The target is a Cro/Cl family transcriptional regulator from Burkholderiales.

Target sequence: MVLFDFTEWCNLAGMDQLKKFLMAMPVTERRAFAARCGTSYAFLRNVVYGQRTPGEKLCVAIWRESGGVVTRQVLRPNDWQDIWPELAQQTEIA

Starting antibody Fv, numbered sequentially along each chain: VH: QITLKESGPTLVKPTQTLTLTCTFSGFSLSDSFNAVSWIRQPPGKALEWLASITFDDRKMNNPSLKSRLTVTKDTSKNQVVLTMTNMDPVDTATYYCARLTTAGGKYVVLDVWGQGTLVTVSS VL: DIQMTQSPSSLSTSVGDRVTITCRASQGIKKHLAWYQQKPGKAPKLLIYAASTLQSGVASRFSGSGSGTDFTFTISSLQPEDVATYFCQQSGGSSLTFGQGTKLEIK

Computed backbone of the complex, before any changes:
Amino acid sequence: MVLFDFTEWCNLAGMDQLKKFLMAMPVTERRAFAARCGTSYAFLRNVVYGQRTPGEKLCVAIWRESGGVVTRQVLRPNDWQDIWPELAQQTEIA
Amino acid sequence: QITLKESGPTLVKPTQTLTLTCTFSGFSLSDSFNAVSWIRQPPGKALEWLASITFDDRKMNNPSLKSRLTVTKDTSKNQVVLTMTNMDPVDTATYYCARLTTAGGKYVVLDVWGQGTLVTVSS
Amino acid sequence: DIQMTQSPSSLSTSVGDRVTITCRASQGIKKHLAWYQQKPGKAPKLLIYAASTLQSGVASRFSGSGSGTDFTFTISSLQPEDVATYFCQQSGGSSLTFGQGTKLEIK
């Protein structure tokens, strides 16, 4: 029975972090943020609602432009260890 | 410091409804990465997951017990409540609440457990 | 639902020995497996998640390996304080399922 699983919860939790970050600013600032990441706000909305997965370069850009608030791990919960194995060796507490 | 504590009756008669409350501190269910789970362990036996409740009111129940279980939360009070109907002596167990959280982005863990409460179902 | 079969059910060995416990899942769960330690009268304690990742604050003598259906938990050199029951737990589907446990004792 796989109608809903714990992996789906992890994805929703990660996308909720990006959603909260974006909703903390006006739409004009969201668009500027998206442009600094090399994408559109429309695309970021698709990511937030689970319609699109951000590519690796975009994940780095979001992490960089958010000042680390939105991490690469939350944006790619299913495969970040394969993409950035060095992050698996870092302290998760700091 | 993250803590959880189970509270409720320790003795229940067959057919009665059990209501247990998990009161926790050090984390919030408003955080997307936190959930609370209920797990039980009959004396000398394996752990059995009962239910989990997440930030978005998504409820996950053990399918073998689904019709008997209700889980609710009060995020402002840091409480989760388990209700289990039609108790039977085979339901005698230690009942735990635990924080369910994500680890490594895609893995879930029960990383902090309450001390547990023994519930005996007997005439 | 995904069943976890754990072996052995009990194990008696000497301080300093290498301990190996296995779990088998009834279907593939990738690396969605955790290992817990439980001492008598106490709640379980998380040792390992993602099959092989050590939880913060857990001694390095504990390790795990495996992917898919077959998983191994190892204590490299048994210490007296490691006497406990050990459980695997899967989270690769829509439920959480525990192995029946391995009771570890010292000879």

None of these binders has been made or tested, so every structure and binding effect is a prediction.

## Mutant 1: heavy 60 and 107

Q: Does heavy M60L + heavy Y107S reduce the binder's hold on the target?

A: Yes, the predicted hold is reduced. Heavy Met60 in CDR-H2 lies against target Phe4 and Phe6, while heavy Tyr107 in CDR-H3 grazes target Cys10 and Gln81. The mutant cannot be placed reliably on the target, so its contacts offer no explanation. The starting design remains the incumbent, the best so far.

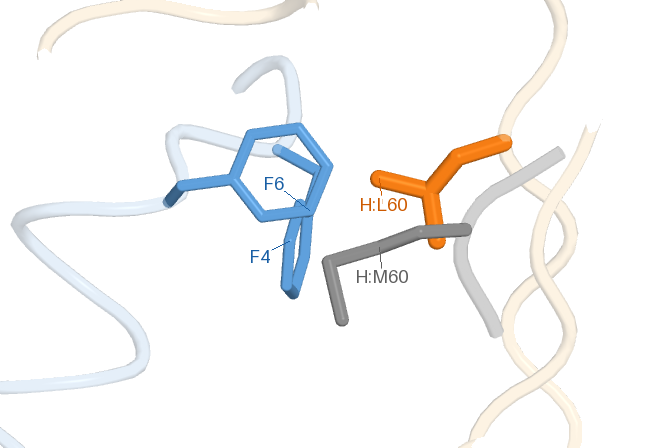
Heavy M60L with target Phe4 and Phe6, showing the old side chain in gray, the new one in orange and target residues in blue. Each close-up shows one of several predicted models, with close polar atoms joined by dashes; some don't hold up in repeat predictions, and the text doesn't count them.

## Mutant 2: heavy 32 and 33, light 49

Q: How would binding shift with heavy S32P + heavy F33M + light Y49R?

A: It is predicted to weaken sharply. In CDR-H1, heavy Ser32 hydrogen-bonds to target Asp16, Gln17 and Lys20, and heavy Phe33 covers target Ala13, Gly14, Gln17 and Val74. Light Tyr49, in the framework, has no lasting contact. No dependable model of the mutant complex emerges, but proline lacks both a hydroxyl and a backbone NH, so lost hydrogen bonds are a plausible cause. The incumbent stays.

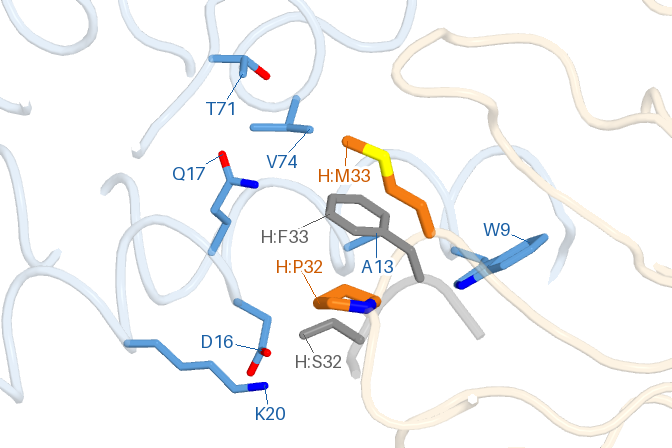
Heavy S32P + heavy F33M with target Ala13, Asp16, Gln17, Lys20 and Val74.

## Mutant 3: heavy 106, light 31

Q: Good or bad for binding: heavy K106S + light K31R?

A: Good, the prediction says. Heavy Lys106 in CDR-H3 rests on target Pro77 and Asn78, hydrogen-bonding to the latter's backbone. Serine instead bonds to the backbone of target Pro77 and to target Trp80, suggesting that a short polar side chain suits this spot.

In CDR-L1, light Arg31 just reaches target Gln81, where lysine has no regular partner. Heavy Ser32 also gains a hydrogen bond to the backbone of target Ala13. The two effects cannot be separated, and both changes enter the new incumbent.

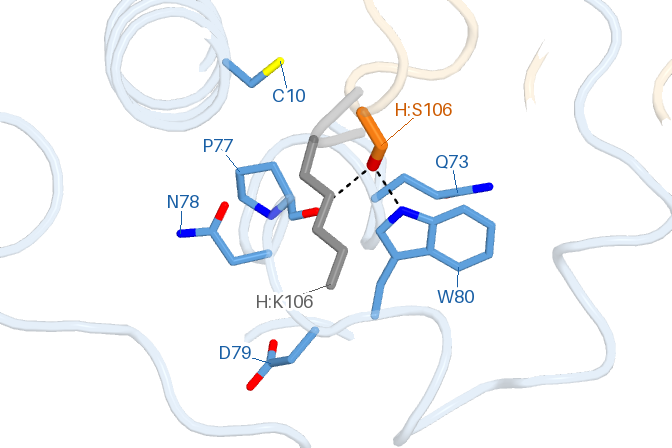
Heavy K106S with target Pro77, Asn78 and Trp80.

## Mutant 4: heavy 54 and 102, light 31

Q: Does heavy T54I + heavy T102L + light R31K loosen the grip?

A: No, the computed grip becomes firmer. In CDR-H2, heavy Ile54 keeps threonine's contact with target Trp9 and adds target Phe4. In CDR-H3, heavy Leu102 meets target Trp9 and Cys10, as threonine does. Larger, nonpolar side chains probably suit this aromatic patch.

Light 31 returns to lysine and gives up its faint contact. Elsewhere, heavy Met60 gains target Asp5, heavy Phe55 leaves target Trp9 and Ala13, and light Gly93 loses its backbone hydrogen bond to target Phe6. All three changes carry forward.

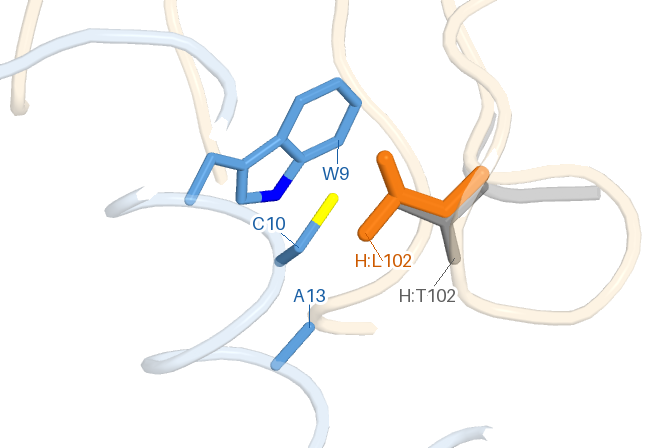
Heavy T102L with target Trp9, Cys10 and Ala13.

## Mutant 5: heavy 55 and 108

Q: How would binding move if the binder took on heavy F55R + heavy V108L?

A: It is expected to stay about the same. At heavy 55 in CDR-H2, a ring resting on target Asp16 gives way to a salt bridge with it. Heavy 108 in CDR-H3 contacts target Phe6 and Trp9 as either valine or leucine. Gains may be offset by losses, including the bond from heavy Ser106 to target Pro77. Neither change is kept.

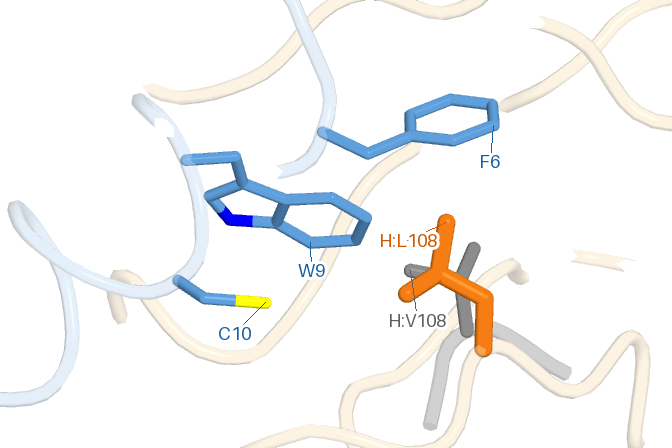
Heavy V108L with target Phe6, Trp9 and Cys10.

## Mutant 6: heavy 32 and 106

Q: Is heavy S32R + heavy S106G good or bad for binding?

A: Very bad, as modelled. Heavy Ser32 now hydrogen-bonds to target Asp16 and Gln17, and through its backbone to target Trp9, while heavy Ser106 bonds to target Pro77 and Trp80. Arginine may crowd the first site, and glycine has no hydroxyl for the second. Without a trustworthy mutant structure, these remain guesses. The incumbent stands.

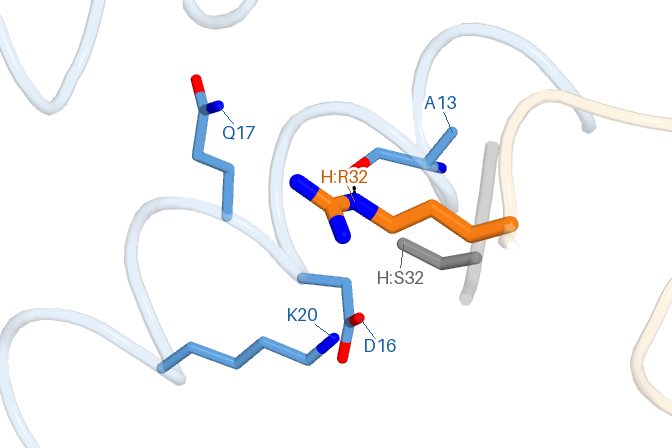
Heavy S32R with target Ala13, Asp16, Gln17 and Lys20.

## Mutant 7: heavy 55, light 96

Q: Does heavy F55I + light L96I weaken the hold?

A: No, the predicted hold is essentially unaffected. Heavy Phe55 leans on target Asp16, whereas isoleucine only brushes target Leu12. In CDR-L3, light 96 sits against target Phe6 as either leucine or isoleucine. Both positions seem to tolerate these nonpolar swaps, but the incumbent is retained.

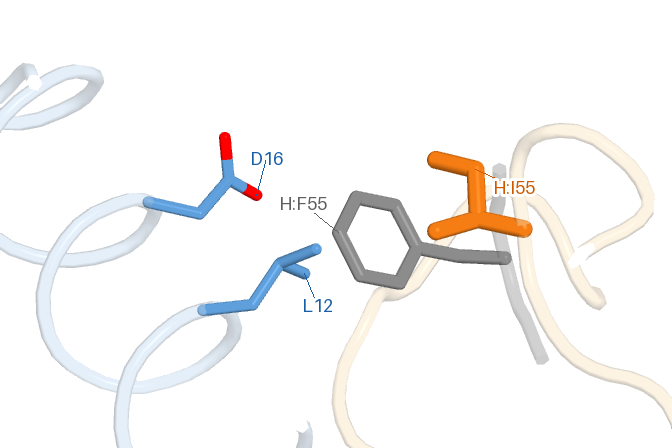
Heavy F55I with target Leu12 and Asp16.

## Mutant 8: heavy 32, light 96

Q: What would heavy S32F + light L96W do to binding?

A: Computed binding becomes much weaker. Heavy Phe32 keeps the backbone bond to target Trp9 and reaches target Leu12, but forfeits serine's hydrogen bonds to target Asp16 and Gln17. Light Trp96 meets target Phe6, as leucine does. The binder also shifts on the target, perhaps to accommodate the bulky rings. Both changes are dropped.

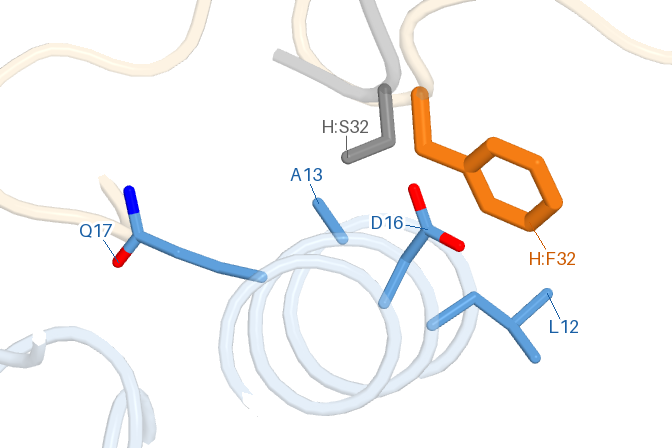
Heavy S32F with target Leu12, Ala13, Asp16 and Gln17.

## Mutant 9: heavy 105 and 107, light 31

Q: Good or bad for binding: heavy G105S + heavy Y107F + light K31R?

A: Neither, by prediction. In CDR-H3, heavy Ser105 settles against target Val74, which glycine only skims, while heavy Phe33 loses that same partner. Without its hydroxyl, heavy 107 stops hydrogen-bonding to target Gln81, and light Arg31 takes over. These trades may simply cancel, and the incumbent stays.

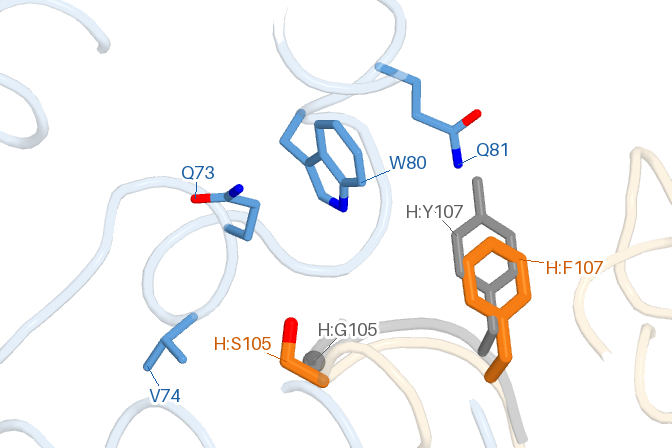
Heavy G105S + heavy Y107F with target Gln73, Val74, Trp80 and Gln81.

## Mutant 10: heavy 106, light 95

Q: Does heavy S106R + light S95M reduce the grip on the target?

A: Yes, the modelled grip is reduced. Heavy Arg106 hydrogen-bonds to target Gln81 in place of serine's bonds to target Pro77 and Trp80. Light 95 in CDR-L3 hardly meets target Phe6 in either form, so the heavy change looks the likelier cause. Neither is carried forward.

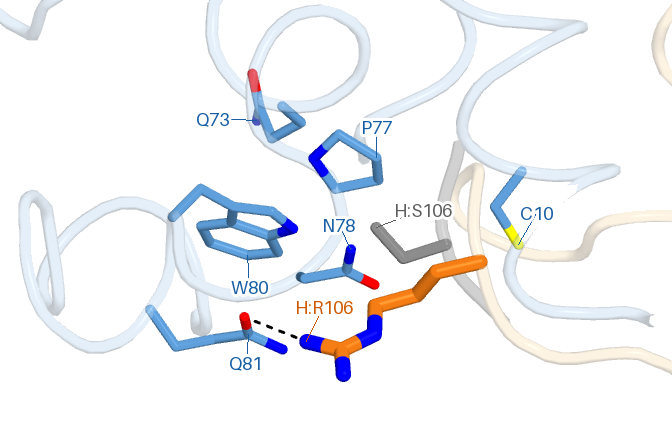
Heavy S106R with target Pro77, Trp80 and Gln81.

## Mutant 11: heavy 33, 105 and 108

Q: How would binding shift with heavy F33Y + heavy G105E + heavy V108L?

A: It is expected to weaken. Heavy Tyr33 keeps target Ala13 and Gln17 but cedes target Val74 to heavy Glu105. Heavy Leu108 retains valine's partners, and heavy Ser30 loses a backbone hydrogen bond to target Lys20. A charged glutamate against a nonpolar valine may be costly, though that change is not tested alone. The incumbent holds.

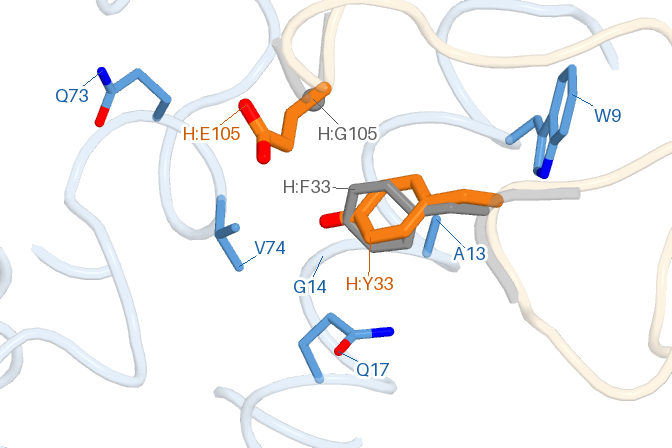
Heavy F33Y + heavy G105E with target Ala13, Gln17, Gln73 and Val74.

## Mutant 12: heavy 31, light 52

Q: Is heavy D31T + light S52H good or bad for binding?

A: Bad, in the prediction. Heavy 31 in CDR-H1 loses a glancing contact with target Gln17, and light 52 in CDR-L2 gains one with target Ala88. That explains little. The cost may be indirect, since heavy Phe33 comes away from target Ala13 and Val74. Both changes are discarded.

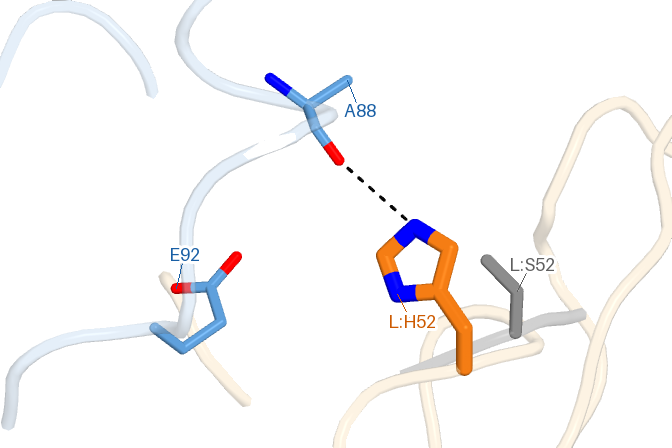
Light S52H with target Ala88 and Glu92.

## Mutant 13: heavy 33 and 105

Q: Does heavy F33Y + heavy G105S loosen the hold?

A: No, the predicted hold becomes firmer. Heavy Tyr33 stays on target Ala13 and Gln17 and releases target Val74, while heavy Ser105 fits against target Gln73 and Val74. Light Lys30 gains a salt bridge to target Asp82, although heavy Ser30 and Phe55 let go of target Lys20 and Asp16, respectively.

Mutant 11 also carries heavy Tyr33, so small, neutral serine may suit heavy 105 better than glutamate, though the two mutants differ at heavy 108 too. Heavy Ser105 brings no net gain in mutant 9, so the credit belongs to the pair, which joins the incumbent.

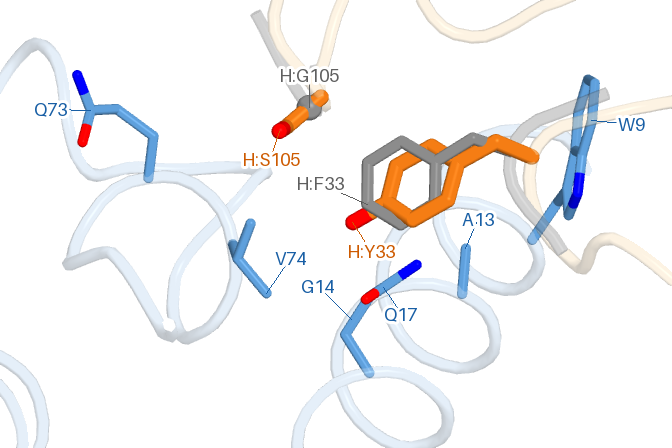
Heavy F33Y + heavy G105S with target Ala13, Gln17, Gln73 and Val74.

## Mutant 14: heavy 106, light 32

Q: How would binding respond to heavy S106M + light H32N?

A: It is predicted to weaken greatly. Heavy Met106 spreads across target Gln73, Val74, Pro77 and Trp80, but serine's hydrogen bonds vanish and heavy Ser105 loses target Val74. Light 32 in CDR-L1 has no consistent contact either way. Extra packing apparently cannot replace those polar bonds, and the incumbent remains.

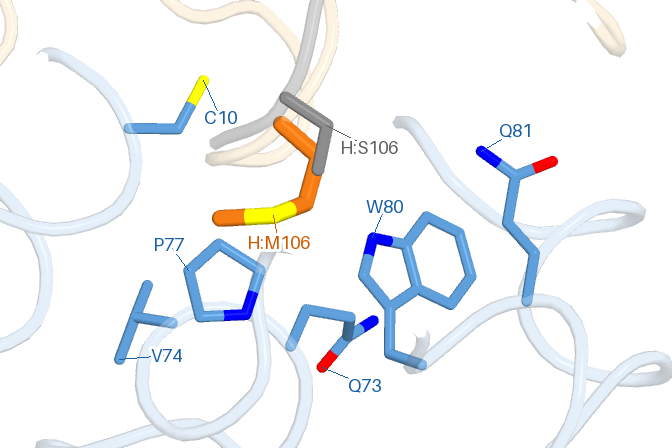
Heavy S106M with target Gln73, Val74, Pro77 and Trp80.

## Mutant 15: heavy 54, 60 and 107

Q: Good or bad for binding: heavy I54T + heavy M60L + heavy Y107F?

A: Bad, as computed. Heavy Thr54 still touches target Phe4 and Trp9, and heavy Leu60 still touches target Phe4, Asp5 and Phe6. Heavy Phe107 trades a hydrogen bond to target Gln81 for contact with target Trp80. That lost bond or a poorer fit to the aromatic patch could be responsible, but the contacts do not settle it. None of the changes is kept.

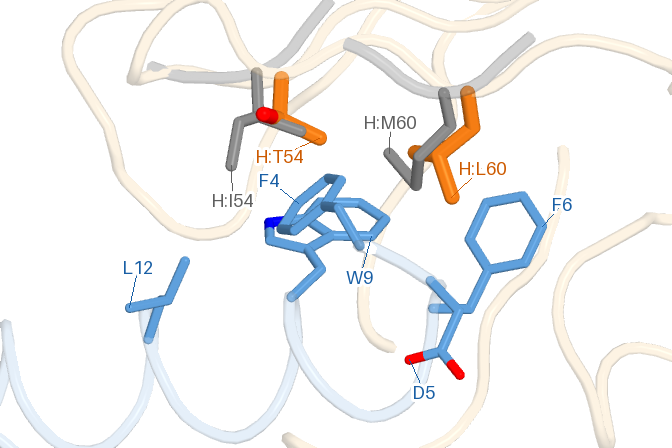
Heavy M60L + heavy I54T with target Phe4, Asp5, Phe6 and Trp9.

## The best design

Mutant 13 is the overall best, with far better predicted binding than the start and a confidently modelled interface. It carries heavy F33Y + T54I + T102L + G105S + K106S and the original light chain.

Final sequence: VH: QITLKESGPTLVKPTQTLTLTCTFSGFSLSDSYNAVSWIRQPPGKALEWLASIIFDDRKMNNPSLKSRLTVTKDTSKNQVVLTMTNMDPVDTATYYCARLTLAGSSYVVLDVWGQGTLVTVSS VL: DIQMTQSPSSLSTSVGDRVTITCRASQGIKKHLAWYQQKPGKAPKLLIYAASTLQSGVASRFSGSGSGTDFTFTISSLQPEDVATYFCQQSGGSSLTFGQGTKLEIK

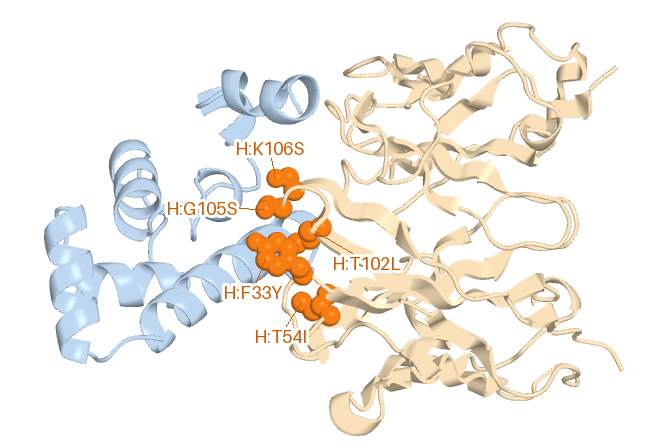
The whole final complex, with the target in pale blue, the binder in pale orange and side chains that differ from the start as orange spheres.

## What this target wants

The predictions favor a nonpolar cover for target Phe4, Phe6 and Trp9, supplied by heavy Ile54, Met60, Leu102 and Val108 and light Leu96, with support from heavy Ala35, Trp49 and Leu100. Modest swaps appear tolerable at heavy 55, heavy 108 and light 96.

Around that patch, they favor small polar side chains: heavy Ser32 hydrogen-bonding to target Asp16, and heavy Ser106 to target Trp80 and the backbone of target Pro77. They also favor pairing heavy Tyr33, on target Ala13 and Gln17, with heavy Ser105, on target Gln73 and Val74. Heavy Tyr107 and light Lys30 add polar links to target Gln81 and Asp82, respectively.

The predictions argue against proline or bulky residues at heavy 32, glycine or long side chains at heavy 106, and possibly leucine at heavy 60 and glutamate at heavy 105. Every mutant combines changes, so each of these single-position preferences is an inference.